Editing a nanobody against a Streptomyces ANTAR domain protein

The starting design was a 122-residue nanobody that met its target, an ANTAR domain-containing protein from Streptomyces, with all three binding loops (CDRs).

Target sequence: MTDDHVHAIQSLAHELARAGDAGAAARNALTSTVDLAKNGEPDTATDDLCHVIAWFRIELTTAQRAELSRLARALGVDDLVDEAGRPTPTWPHRDEPTPGLDTGSI

Starting nanobody: EVQLQASGGGLVQAGGSLRLSCAASGSLRRYNPMAWYRQSPGKERELVAKSSDRYTEYADSVKGRFTISNDAAKNTVDLQMNSLKPEDTAVYYCNARRFGIFGPEAIEEDVWGQGTQVTVSS

Numbering runs sequentially along each chain, without an antibody scheme. In CDR1, R29 and R30 formed salt bridges with target aspartates, and N32 hydrogen-bonded to target H51. CDR2 gathered around target W55, on the same helix as H51, while CDR3 laid hydrophobic side chains against target C50, A54, L68 and V81. All structures and effects described here were computed, not measured.

Each candidate was made from, and compared with, the best design so far, called the reference.

1. The edits were Y to F at position 55 in CDR2 and F to W at position 102 in CDR3. The tyrosine had touched target W55 and F56, the phenylalanine target L68 and V81. The pair was predicted to be beneficial and became the reference. In a shifted pose, binder F55 added target A29 and V52, while W102 lay against target V81, D82 and E83. Dropping the hydroxyl may have suited the nonpolar patch, though neither edit was tested alone.

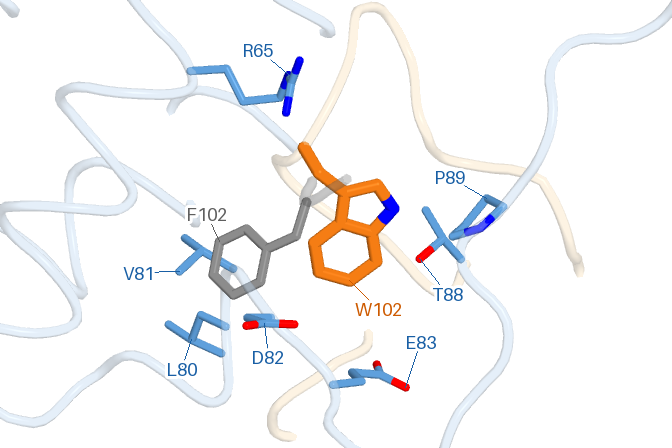
F to W at position 102, with the old side chain gray, the new one orange, and target residues including V81, D82 and E83 blue. Each close-up shows one of several predicted models, with close polar atoms joined by dashes; some don't hold up in repeat predictions, and the text doesn't count them.

2. This candidate combined K to R at position 50, E to R at position 57 and R to N at position 98. The first two residues had rested on target W55, and the third lay near target R86. Predicted binding weakened sharply, and no reliable pose emerged. Two arginines may have crowded the tryptophan.

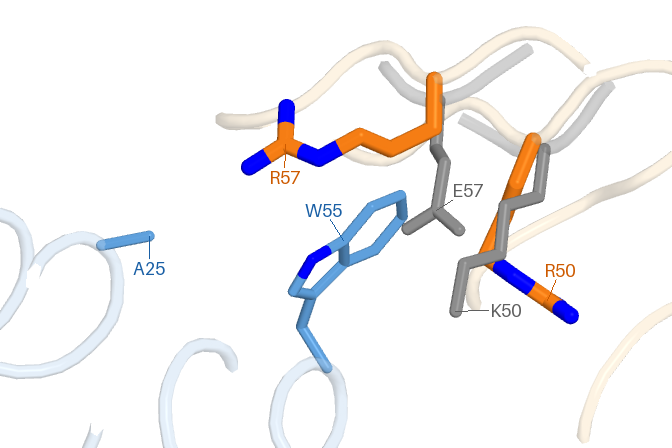
K to R at position 50 and E to R at position 57, overlaid on the reference pose near target W55.

3. E to V at position 57 changed just one of the CDR2 contacts with target W55. It was predicted to be strongly deleterious. The nanobody could not be placed with confidence, perhaps because short, branched valine lacked glutamate's reach or negative charge.

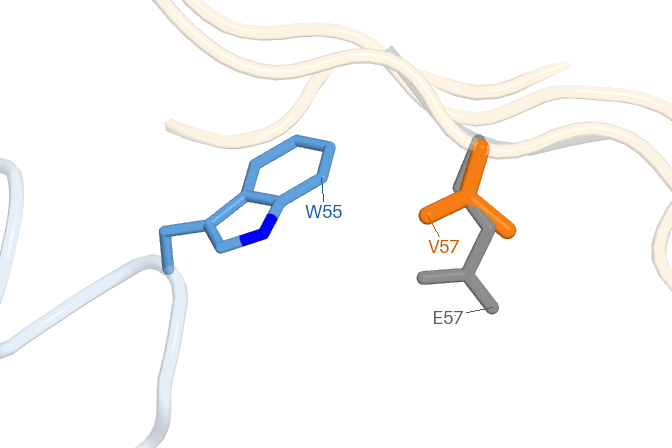
E to V at position 57, overlaid on the reference pose beside target W55.

4. K to I at position 50 replaced the lysine lying against target W55. Modelled binding was much weaker, with no dependable pose. Lysine's flexible stem and charged tip may suit an aromatic ring better than hydrophobic bulk does.

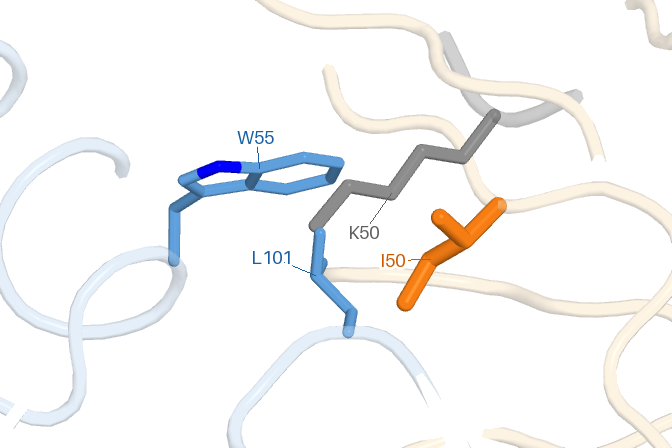
K to I at position 50, with target W55 and L101.

5. Three edits came together: R to S at position 54, I to D at position 101 and W to M at position 102. R54 had paired with target D48, I101 had touched target C50, L68 and V81, and W102 target V81 through E83. The set was predicted to be highly deleterious and left the pose uncertain. Losing a salt bridge and putting charge into a hydrophobic patch were both plausible causes.

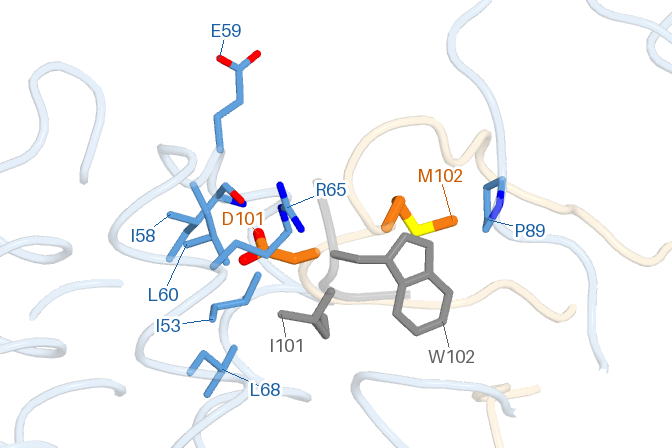
I to D at position 101 and W to M at position 102, overlaid on the reference pose near target I53, R65 and L68.

6. T to F at position 56 accompanied F to L at position 99. T56 had grazed target W55, and F99 had leaned on target H51 and A54. The pair was predicted to weaken binding. Binder F56 remained peripheral, and L99 kept only target A54, suggesting that leucine covered the helix less well than a ring.

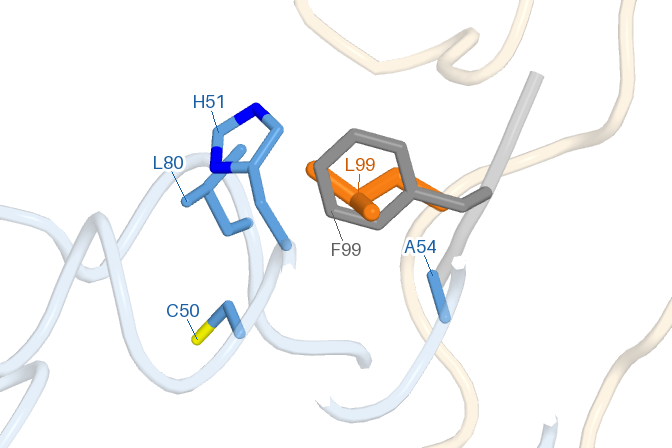
F to L at position 99, with target C50, H51, A54 and L80.

7. Next came F to V at position 55, which had touched target A29, V52, W55 and F56, and R to W at position 97, near target R57. The predicted effect was severely deleterious, without a trustworthy pose. Valine may have been too small to span that patch, although the bulky tryptophan could also have interfered.

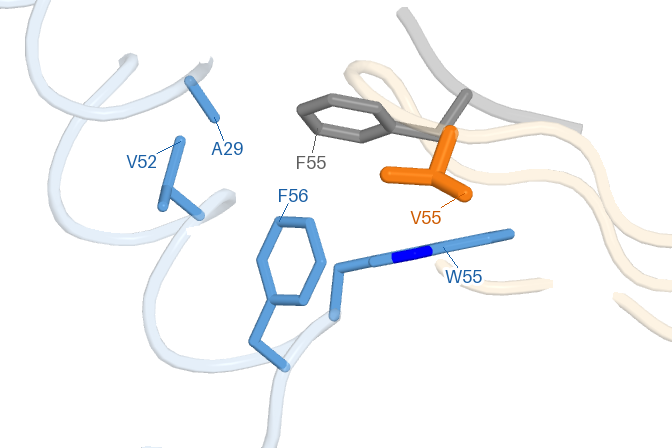
F to V at position 55, overlaid on the reference pose with target A29, V52, W55 and F56.

8. The edits were N to G at position 32, G to D at position 103 and I to Y at position 107. Only N32 had made steady contacts, with target H51, A54 and W55. Binding was predicted to weaken. Y107 reached target R57 and L101, but G32 and D103 held nothing, and R29 lost its bridge to target D47. Removing the side chain at 32 probably outweighed the gains.

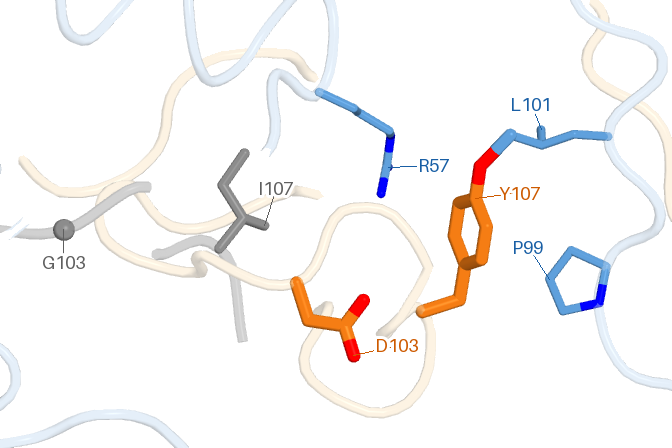
I to Y at position 107 and G to D at position 103, with target R57, P99 and L101.

9. K to G at position 50 and S to R at position 52 altered two residues bordering target W55. Together they were predicted to weaken binding greatly. No pose was convincing, possibly because one edit opened a gap while the other crowded the ring.

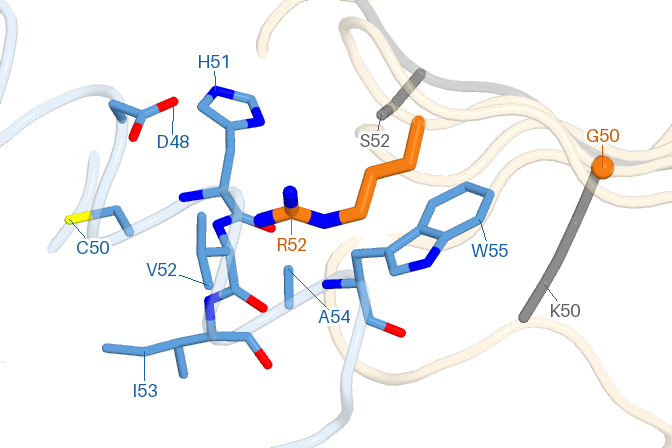
K to G at position 50 and S to R at position 52, overlaid on the reference pose near target H51 and W55.

10. E to D at position 108 shortened a CDR3 residue with no lasting target contact. The edit was predicted to be beneficial and was carried forward. The pose shifted, but D108 made no steady contact either, so the contacts did not explain the gain.

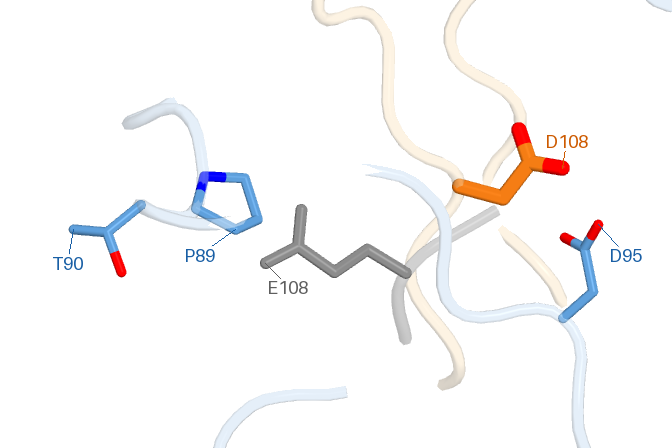
E to D at position 108, with target P89, T90 and D95.

11. R to K at position 30 exchanged the CDR1 arginine resting on target L80. A large loss of binding was predicted. K30 touched target D79 instead, while N32 slipped off target W55 and W102 off target L80. Charge was conserved, so arginine's length or broad tip probably mattered.

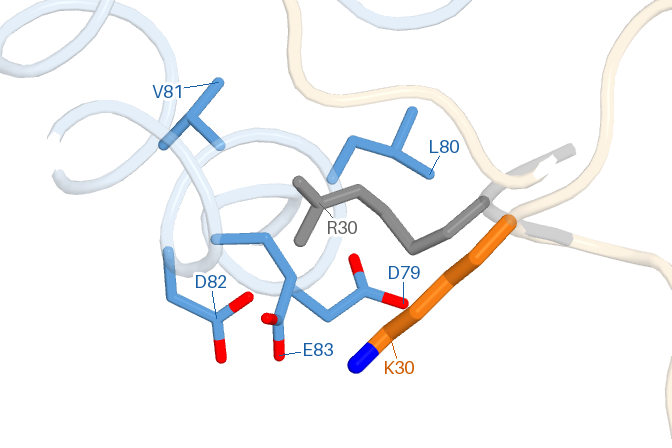
R to K at position 30, with target D79 through E83.

12. S to F at position 51 was paired with R to L at position 54. S51 had skimmed target W55, while R54 had touched target A29 and bridged to target D48. The result was predicted to be strongly deleterious. F51 stayed marginal, and L54 met target D48 and H51 without a salt bridge, a likely source of the loss.

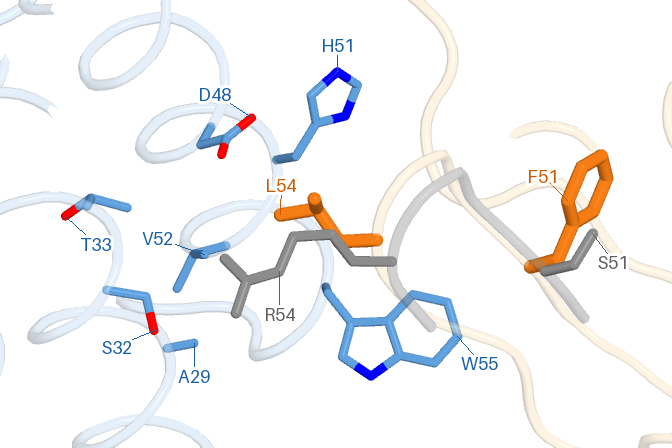
S to F at position 51 and R to L at position 54, near target D48, H51 and W55.

13. This candidate carried R to S at position 29 and R to F at position 97. R29 had bridged target D47 and D79, and R97 had sat near target R57. Predicted binding fell steeply. The nanobody adopted a different pose, with F97 on target A54 and R57 and S29 disengaged. The lost salt bridges may have anchored CDR1.

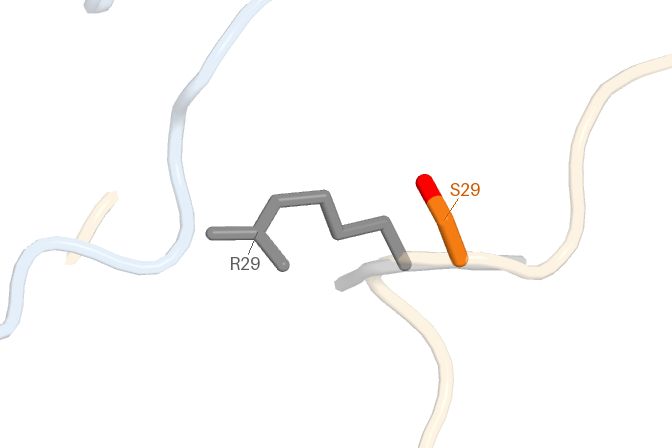
R to S at position 29, with the old binder overlaid on the new pose and no target residue close enough to draw.

14. R to F at position 29 came with Y to R at position 31 and P to L at position 104. R29 had held target D47 and D79, while Y31 and P104 had brushed target H51 and R65, respectively. The combination was predicted to be highly deleterious. R31 picked up target D47, but F29 only grazed target D82, L104 held nothing, and N32 lost its hydrogen bonds to target H51. A nearby arginine apparently could not replace R29.

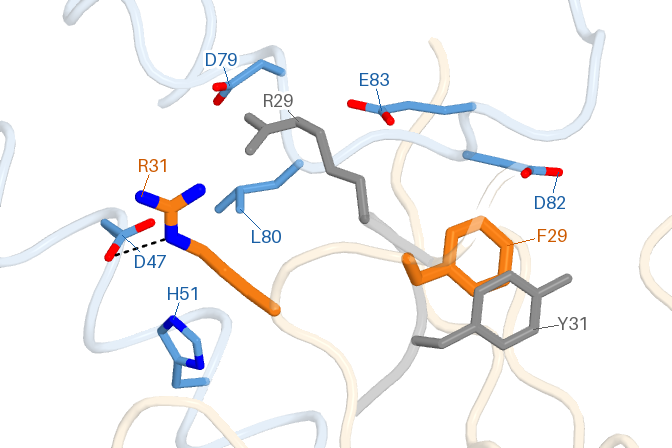
R to F at position 29 and Y to R at position 31, near target D47, H51 and D79.

15. The edits were N to D at position 32, which had contacted target H51, A54 and W55, and I to V at position 107, which had touched target H93. They were predicted to weaken binding greatly. D32 retained only target H51, and V107 had no steady partner. Negative charge may have been unwelcome on this already acidic surface.

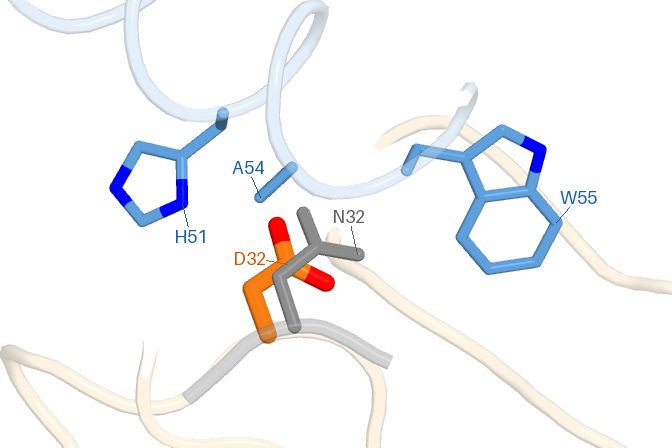
N to D at position 32, with target H51, A54 and W55.

16. N to F at position 32 joined G to S at position 100 and I to L at position 107. N32 had hydrogen-bonded to target H51, G100 had lacked a steady partner, and I107 had touched target H93. Predicted to strengthen binding, this candidate became the reference. F32 nestled against target C50, H51, A54 and L80, S100 hydrogen-bonded to target E83, and L107 lost contact. R30 also gained hydrogen bonds to the target backbone. Aromatic packing plausibly repaid asparagine's lost bonds, but no edit could be credited alone.

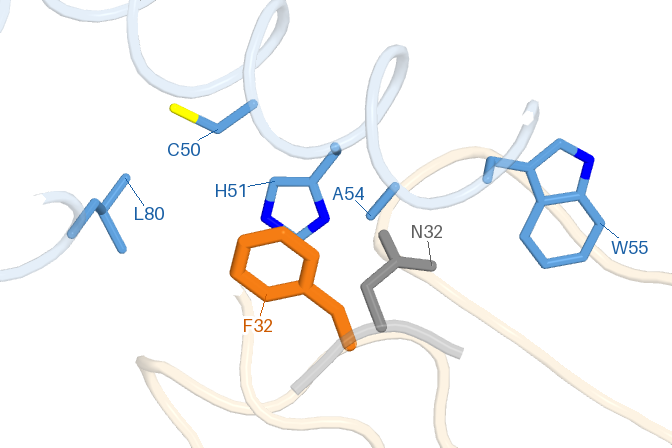
N to F at position 32, with target C50, H51, A54 and L80.

17. T to N at position 56 and R to L at position 97 changed residues near target W55 and R57, respectively. The pair was predicted to be deleterious. Both new side chains made only glancing contact, and R98 lost its salt bridge to target E83 as the pose shifted. That shift may have cost more than relieving charge repulsion gained.

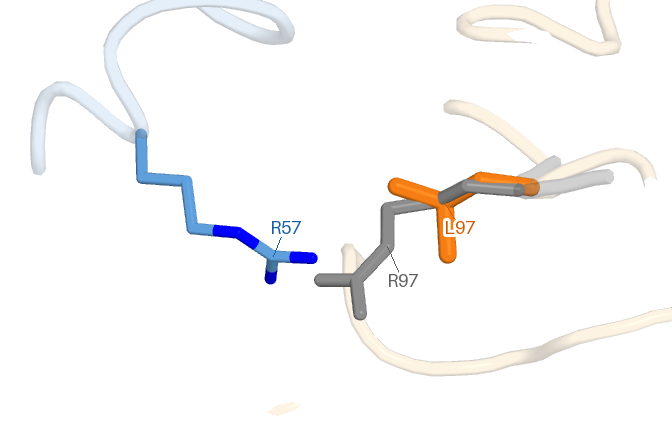
R to L at position 97, beside target R57.

The best design was candidate 16, predicted to bind far better than the start. It carried F55 and W102 from candidate 1, D108 from candidate 10, and its own F32, S100 and L107.

Final nanobody: EVQLQASGGGLVQAGGSLRLSCAASGSLRRYFPMAWYRQSPGKERELVAKSSDRFTEYADSVKGRFTISNDAAKNTVDLQMNSLKPEDTAVYYCNARRFSIWGPEALDEDVWGQGTQVTVSS

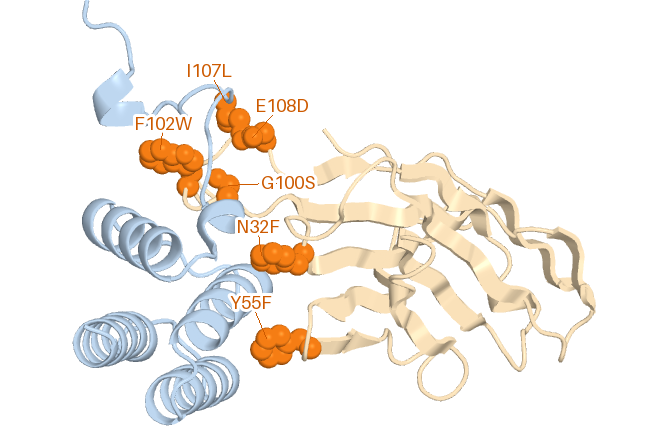
The final complex, with the target pale blue, the binder pale orange and side chains that differ from the start as orange spheres.

For this target, the predictions favored arginines around an aromatic core. Binder R29 and R54 paired with target D47, D79 and D48, while R30 gripped the backbone around target L80. Phenylalanines at binder positions 32, 55 and 99 covered the helix from target C50 to F56, and K50, S52 and E57 surrounded target W55. In CDR3, S100, I101 and W102 met the surface around target E83.

The clearest things to avoid, each tested alone, were lysine at binder position 30, isoleucine at 50 and valine at 57. Combined edits also argued, less directly, against removing R29 or R54, shrinking F55 or F99, and placing acids at 32 or 101. Even R97, despite its like-charged neighbor on the target, was never replaced with a predicted gain.